Our target is a SPOR domain-containing protein from the Bacteroidota/Chlorobiota group. The site we will look at combines helices, strands and loops, with aromatic and aliphatic side chains lying among basic ones.

Here is the target sequence, which may be one domain of the protein: MKKAPLLLFLMAFTLIGFSCGESEADRMAREQARIDSLRIAEQAALEARMKAVEDSLAAVEAAQLAEEVAKTSYTFDETGLYTIQIGSWRSETKANQIAARWARRVTAAYVDQTGDETTGDVWFRVRVGYFPTMQDAQNFGTEMGLNFWVTTRS

And here is our starting point, a 70-residue minibinder: MDEDFKNEYEREVYEKGREIMREWYKNDPDFRESVDRMGKLMGYSSVDEALESMYGNDIPYFEKLYEEEQ

In silico complex, binder last:
């Protein structure tokens, strides 16, 4: 039993020695790296939240604009014979992309091919909306601020 | 040659017309508002993308546009 105090001394001395195995510079460098990692993570989290808020606001604005378009001086009619042509493209891929965006965000749209394939004078025309009257089509194009042509759907 | 144009002439006419429209965007508040509204509606972040939803590559139109700006 007389050696129990020495064993406690050795355990305490071992614990102190174990803790002192690192230089002050090494400890400061490790702490700085940890602080930098936390800062980077916090910045990434903040940017993600800001982007999520921005995306949410953009979605609300787009929905409000689409609702305002629907409530103006015209009516869409899936069986309507009138449409507006907003332009022609040489690329079928480009025309389809434009029409698909219109269909996703506003109203039905389609692509109509015209021209002469033998001379390479081919156009892909993008047409937007179906309307029961020419006046509804005219009102839609005017209210949207478009460069357009009213025509019958094909 | 780009698939978007039949030949170099069409590309040049179109690019001139787009340059004119970019100047309208800078200088005409009503045009700018219309383009910005289109960009928001379509979910675009660039003026050029918004213009592509509003104007096709109709070469006769751009030819006339260039003449009127002279």
């Amino acid at each position: 039993m007389k050696k129990a105090p020495l064993l406690l001394f050795l355990m305490a001395f071992t614990l102190i020695g174990f803790s002192c195995g690192e230089s002050e510079a090494d400890r400061m460098a490790r702490e700085q790296a940890r602080i930098d990692s936390l800062r980077i993570a916090e910045q990434a989290a903040l940017e993600a939240r800001m982007k999520a808020v921005e995306d949410s606001l953009a979605a609300v604005e787009a929905a409000q604009l689409a609702e305002e378009v629907a409530k103006t001086s015209y009516t869409f009619d899936e069986t309507g014979l009138y449409t507006i042509q907003i332009g022609s493209w040489r690329s079928e891929t480009k025309a389809n992309q434009i029409a698909a965006r219109w269909a996703r965000r506003v109203t039905a749209a389609y692509v109509d091919q015209t021209g002469d394939e033998t001379t390479g004078d081919v156009w892909f025309r993008v047409r937007v909306g179906y309307f029961p009257t020419m006046q509804d089509a005219q009102n839609f194009g005017t209210e949207m601020g478009l460069n357009f042509w009213v025509t019958t759907r094909s | 040659m780009d698939e978007d144009f039949k030949n170099e002439y069409e590309r040049e006419v179109y690019e001139k017309g787009r340059e004119i429209m970019r100047e309208w965007y800078k200088n005409d508040p009503d045009f700018r508002e219309s383009v910005d509204r289109m960009g928001k509606l379509m979910g675009y972040s660039s003026v050029d993308e918004a213009l592509e939803s509003m104007y096709g590559n109709d070469i006769p139109y751009f030819e006339k546009l260039y003449e009127e700006e002279q």

Every structure you will hear about is computed, and so is every verdict on whether binding rises, falls or holds. Each variant is built from the current lead and compared with it, beginning with the starting design.

## Variant 1

We begin with L41N + E52L, and predicted binding deteriorates sharply. In binder helix 2, L41 rests against the target's L65, A66 and V106. Asparagine keeps the backbone hydrogen bond to target R105 but trades that greasy patch for M144. In helix 3, position 52 loses its salt bridge to target K94 and only grazes W89. Either loss could matter.

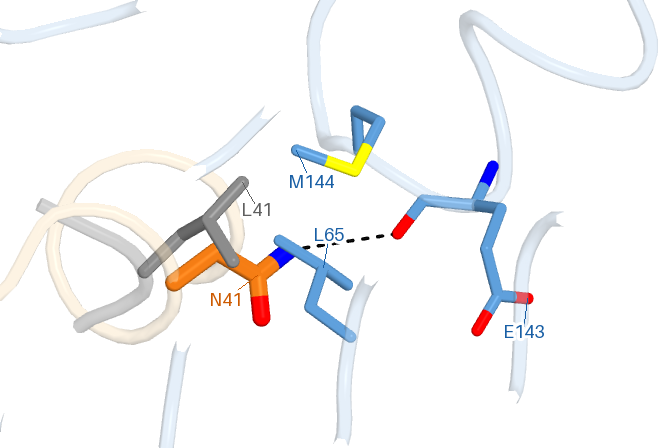
L41N near target L65, E143 and M144, with the old binder overlaid on the new pose; old side chains are gray, new ones orange and target residues blue. Only one of the repeated predictions is pictured each time, with dashes for its possible hydrogen bonds; the text follows the consensus of the predictions, so the two can differ.

## Variant 2

In silico, L41N + D58H should lower affinity greatly. The binder cannot be placed reliably, so we have no new contacts to read. Besides L41, we have replaced D58, a loop residue that hydrogen-bonds to the backbone and side chain of target S88. L41N has now appeared in both steep drops, suggesting that a polar amide suits its hydrophobic surroundings poorly.

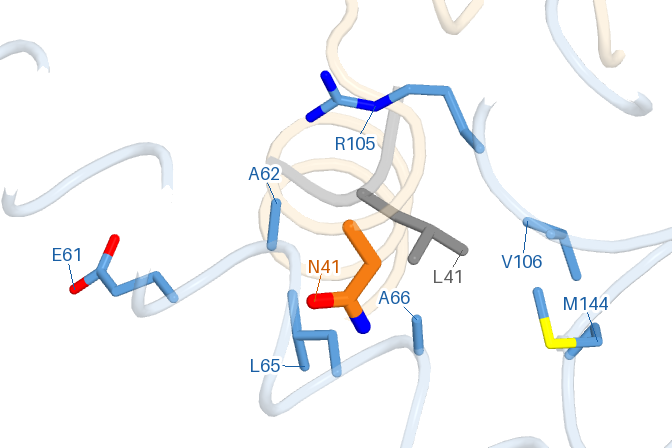
L41N overlaid on the earlier pose, near target L65, A66, R105 and V106.

## Variant 3

The K6E + M54I change decreases the binder's predicted affinity. K6, in the opening loop, lies against the target's like-charged R90. Glutamate makes a salt bridge there, but also approaches the target's acidic D121. Meanwhile, helix 3's M54 sits against target L146, which isoleucine hardly reaches. Notice that fixing one charge clash can create another.

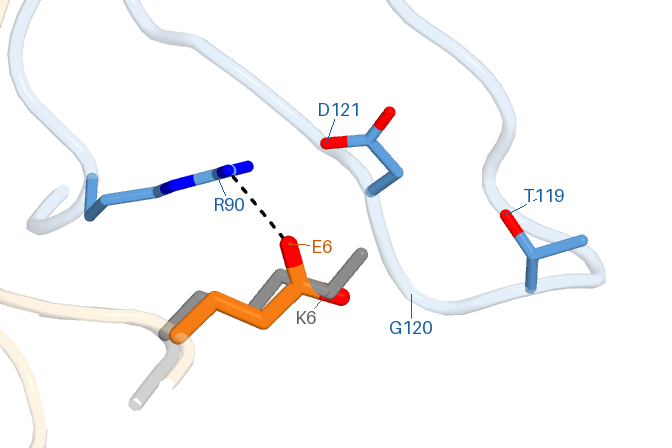
K6E beside target R90 and D121.

## Variant 4

With R37I + M54Y, modelled binding is greatly diminished. Position 37, in helix 2, shifts from target L65 to E68. Tyrosine at 54 loses target L146 and only brushes I86 and N147, perhaps because a rigid ring cannot settle where flexible methionine does. Binder S53 also loses its backbone hydrogen bond to target W102.

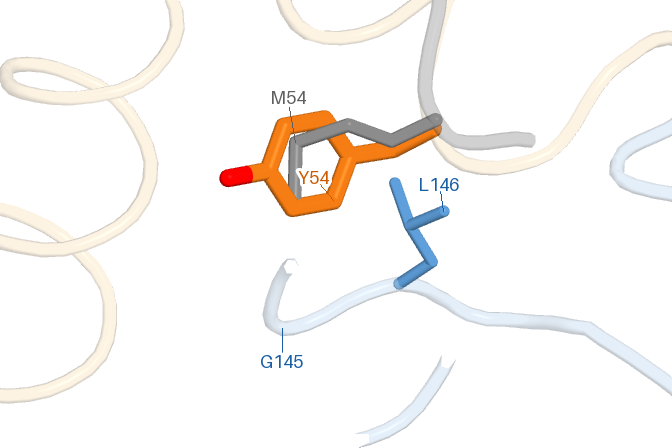
M54Y beside target G145 and L146.

## Variant 5

For M42K + Y61R, the expected effect on affinity is strongly detrimental, and no trustworthy pose emerges. M42, in helix 2, normally nestles among target R101, W102 and R105, while Y61, in helix 4, skims target N147. A lysine between arginines plausibly meets repulsion, though we cannot separate the two replacements.

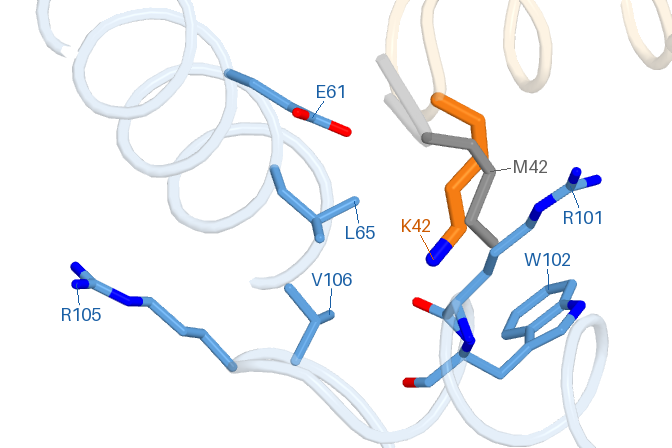
M42K among target R101, W102 and R105.

## Variant 6

Next comes R37H + D58E, and predicted binding falls below the current lead's. Histidine gives up target L65 and finds no lasting partner. Glutamate at 58 keeps the hydrogen bond to the backbone of target S88 but loses the one to its side chain. The charge is the same, so the extra length may be what spoils that fit.

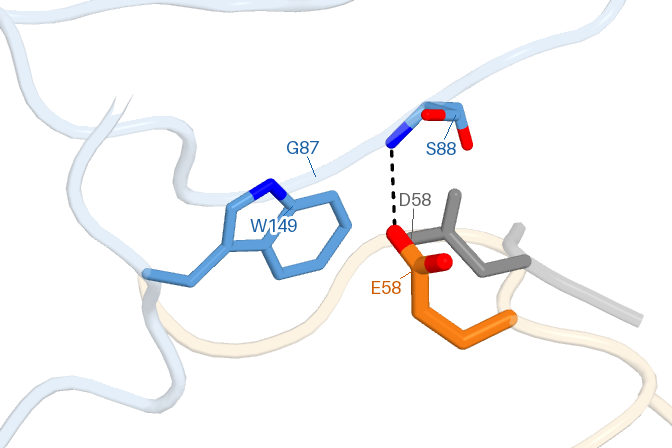
D58E near target G87, S88 and W149.

## Variant 7

By calculation, M42L + G43D should lower affinity. Leucine still touches target W102 and R105, but lets go of R101. In the adjoining loop, aspartate makes a backbone hydrogen bond to R101, which glycine only grazed. Binder L41 also slips off target A66, so the new bond may not repay the lost packing.

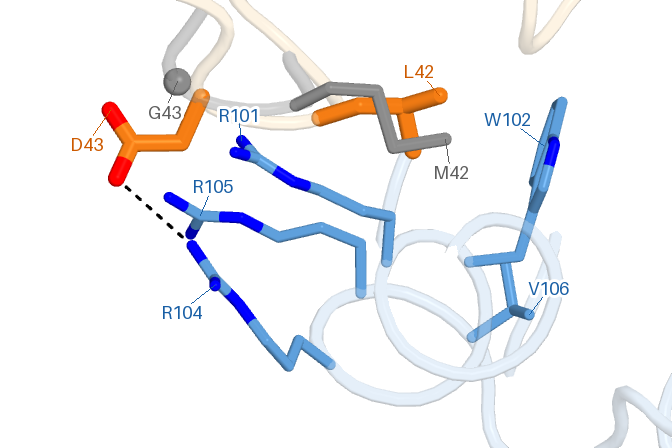
M42L + G43D beside target R101, W102 and R105.

## Variant 8

Making Y55S + D58R decreases the binder's computed affinity steeply. Y55, in the loop after helix 3, lies against target N147; little serine loses that contact and merely skims I86 and G87. Arginine at 58 forfeits the hydrogen bonds to target S88. The likely cost is a weaker hold on this strand and its neighbouring loop.

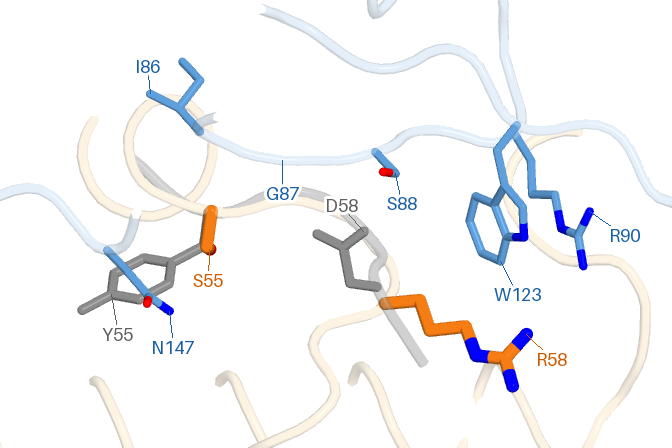
Y55S + D58R near target I86, G87, S88 and N147.

## Variant 9

In the M42Q + M54Y variant, predicted binding is much diminished. Glutamine stays against target R101 and W102 and adds a backbone hydrogen bond to R105. Tyrosine this time reaches target W102 and L146, but binder S53 again loses its bond to W102. Both M54Y variants fare badly, so the ring may be disturbing its neighbours.

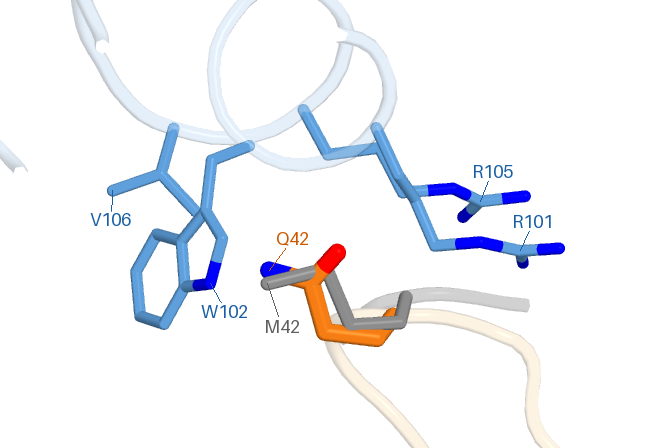
M42Q among target R101, W102 and R105.

## Variant 10

The expected effect of E3D + K6P is detrimental. Both sit in the opening loop. Position 3 loses its faint touch on target R90 and S91, while proline stays against R90 without lysine's repulsion. The contacts do not really explain this drop.

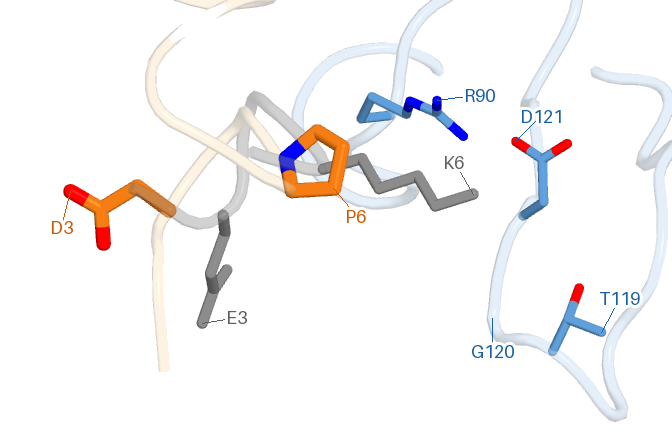
E3D + K6P near target R90 and D121.

## Variant 11

With K6Q + M54I, computed binding deteriorates. Glutamine hydrogen-bonds to target R90, and isoleucine keeps contact with target L146, so again the contacts offer no clear reason. Removing the like charge at position 6 has not paid off in any pairing so far.

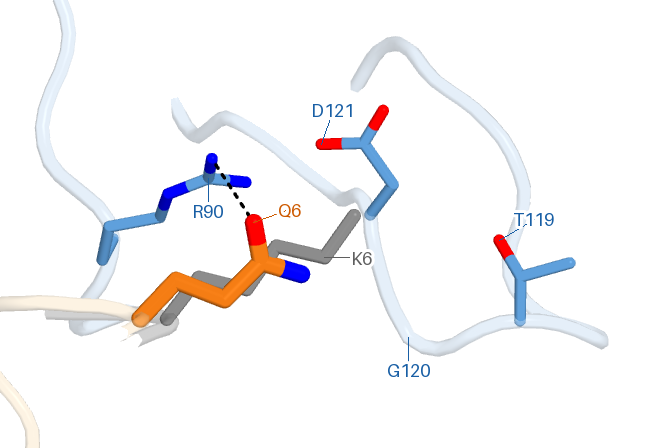
K6Q beside target R90 and D121.

## Variant 12

In silico, S53D + D58P should leave affinity about where it is. Aspartate at 53, in helix 3, trades a backbone hydrogen bond to target W102 for packing against I98 and W102 and a salt bridge with R101. Proline at 58 abandons target S88. Gains and losses may cancel, so the S88 bonds appear dispensable in this pairing. We keep the current lead.

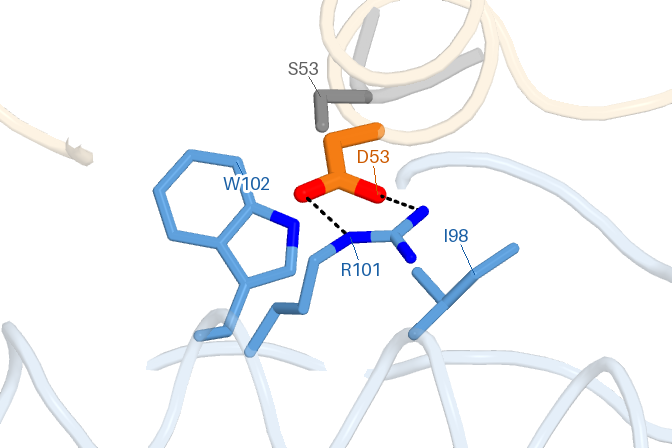
S53D beside target I98, R101 and W102.

## Variant 13

The E10D + Y61F change sharply decreases predicted affinity. E10, in helix 1, forms a salt bridge with target R90, and the shorter aspartate loses it. Phenylalanine at 61 actually sits more firmly against target N147. That makes the broken bridge the likelier cause, and shows how a conservative replacement can remove a contact outright.

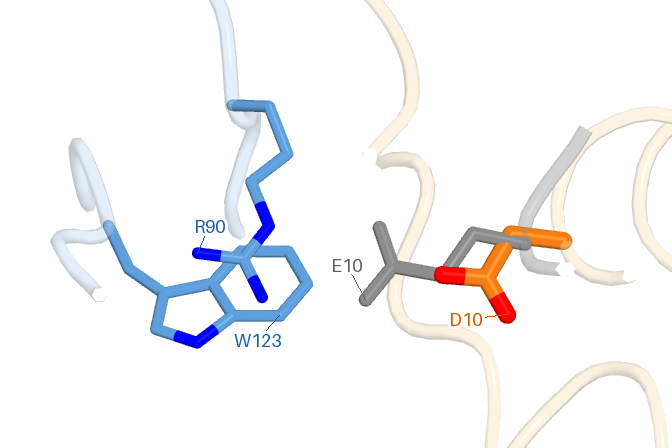
E10D near target R90 and W123.

## Variant 14

With L41F + Y55R, modelled binding is heavily diminished. Phenylalanine leaves target L65, A66 and V106 for W102, R105 and M144, and binder M38 loses W102. Arginine at 55 gains hydrogen bonds to target I86, S88 and N147, yet the pair still loses. Position 41 may need leucine's shape as well as its hydrophobicity.

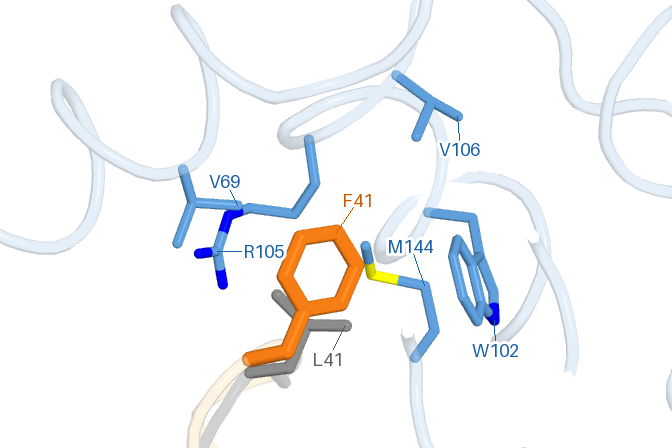
L41F near target W102, R105, V106 and M144, with the old binder overlaid on the new pose.

## Variant 15

For Y14V + M42Q, the expected effect on affinity is beneficial. Position 14, in helix 1, has no persistent target contact before or after. Glutamine keeps the backbone hydrogen bond to target R101 and the packing against R101 and W102, while binder Y61 settles onto target N147.

A neutral amide plausibly suits these basic surroundings, but the contacts do not tell us which replacement helps. They do leave M54Y the likelier culprit in variant 9. We carry both replacements forward in a new lead.

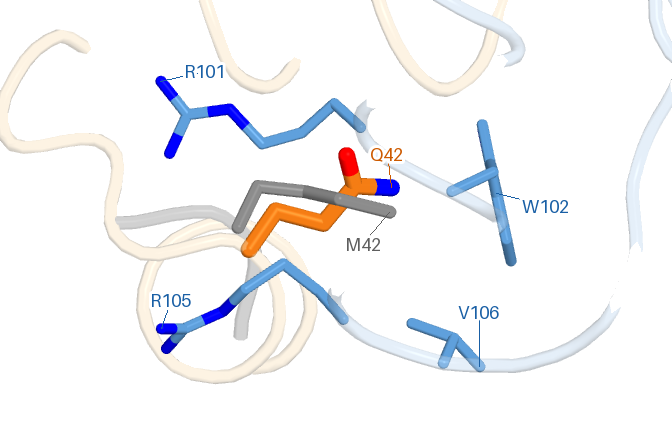
M42Q beside target R101, W102 and R105.

## Variant 16

Against that lead, E10P + R37E makes predicted binding deteriorate severely, leaving no dependable pose. Proline removes the acid that pairs with target R90 and may distort helix 1. R37, which in this lead hydrogen-bonds to the backbone of target E143, becomes an acid that cannot donate that bond.

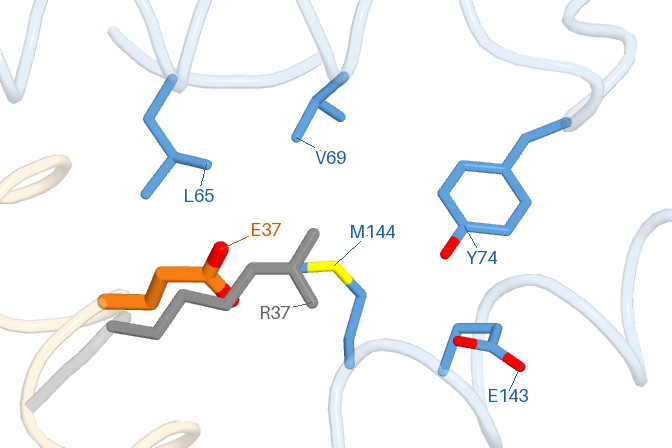
R37E overlaid on the earlier pose, near target L65, E143 and M144.

## Variant 17

In silico, D4E + E52L should raise affinity. In the opening loop, position 4 still only brushes target R90 and S91, and now K94 too. Leucine at 52 gives up the K94 salt bridge to lie against target W89, and covering that aromatic face may be the better bargain, though neither replacement is tested alone. This also points to L41N as the trouble in variant 1. Both replacements join the current lead.

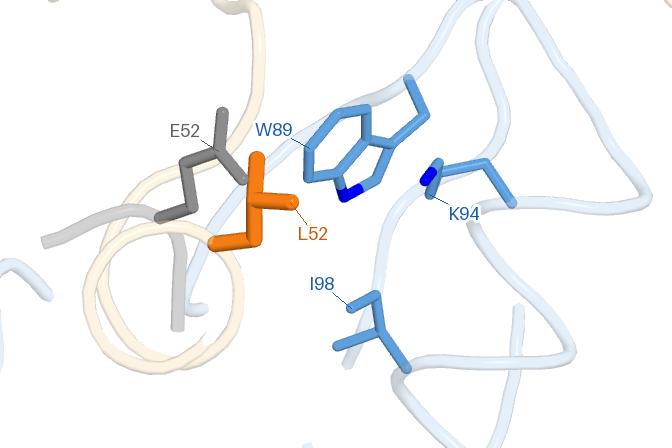
E52L near target W89, K94 and I98.

## Variant 18

The R37H + I59Y change greatly decreases predicted affinity, and the binder's position becomes uncertain. In the current lead, R37 leans on target L65, and I59, in helix 4, on target W123. Either ring might fit poorly, but without a reliable pose that remains a guess.

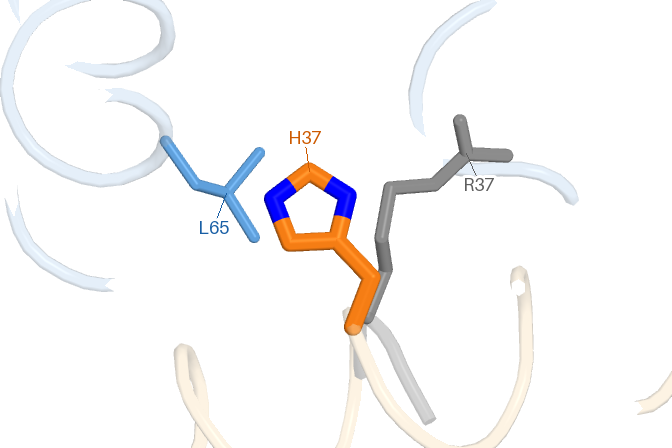
R37H overlaid on the earlier pose, beside target L65.

## Variant 19

With E3T + F5L, computed binding is far weaker, again without a credible pose. In the current lead, E3 makes a backbone-to-backbone hydrogen bond with target S91, and its loop neighbour F5 grazes target R90. Such a bond needs no particular side chain, so a change in loop shape is one possible explanation.

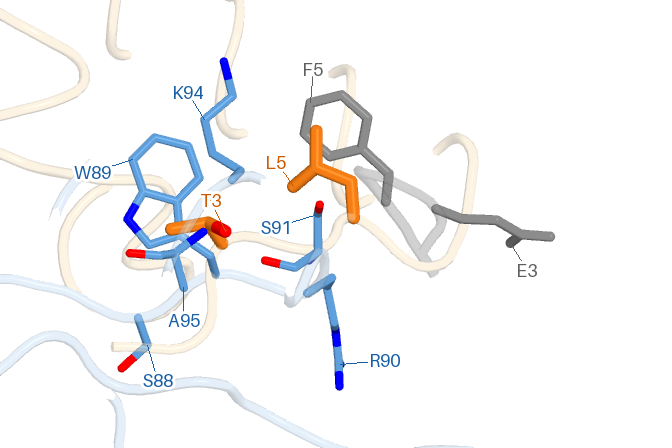
E3T + F5L overlaid on the earlier pose, near target W89, R90 and S91.

## The design we end with

The best design is variant 17, carrying D4E + Y14V + M42Q + E52L. Its predicted binding is far better than the starting design's, and its interface is modelled with confidence.

Here is its sequence: MDEEFKNEYEREVVEKGREIMREWYKNDPDFRESVDRMGKLQGYSSVDEALLSMYGNDIPYFEKLYEEEQ

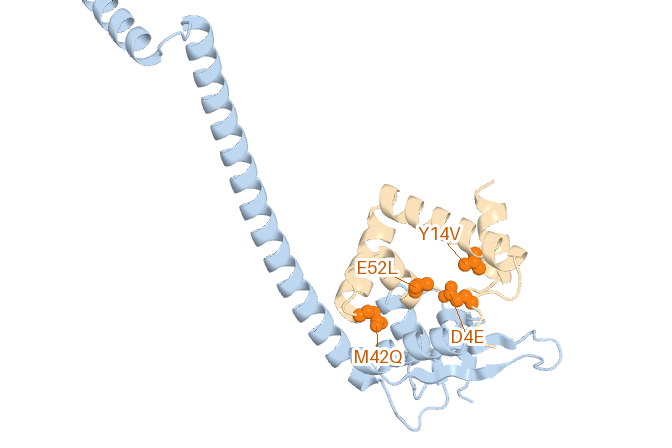
The final complex, with the target pale blue, the binder pale orange and side chains that differ from the start as orange spheres.

So what does this target want? Remember that replacements came in pairs, so each preference is an inference.

The predictions favor hydrophobic contacts of the right shape: binder L41 against target L65, V106 and M144, M38 against W102, and flexible M54 against L146. They also favor leucine at binder position 52 on target W89, and keeping I59 on W123 and Y55 on N147.

Around those contacts, they favor polar groups with the right reach. Binder E10 spans the gap to target R90, neutral Q42 fits by R101 and W102, and long R37 lies along L65. Binder D58 suits target S88, although proline is tolerated alongside S53D. Binder K6 is worth keeping despite nearby R90, since in the final model it pairs with target D121.

They argue against asparagine or phenylalanine at binder position 41, lysine at 42, tyrosine or isoleucine at 54, and shortening or removing the acid at 10. And judge the whole interface, because a new hydrogen bond or salt bridge often comes with weaker predicted binding.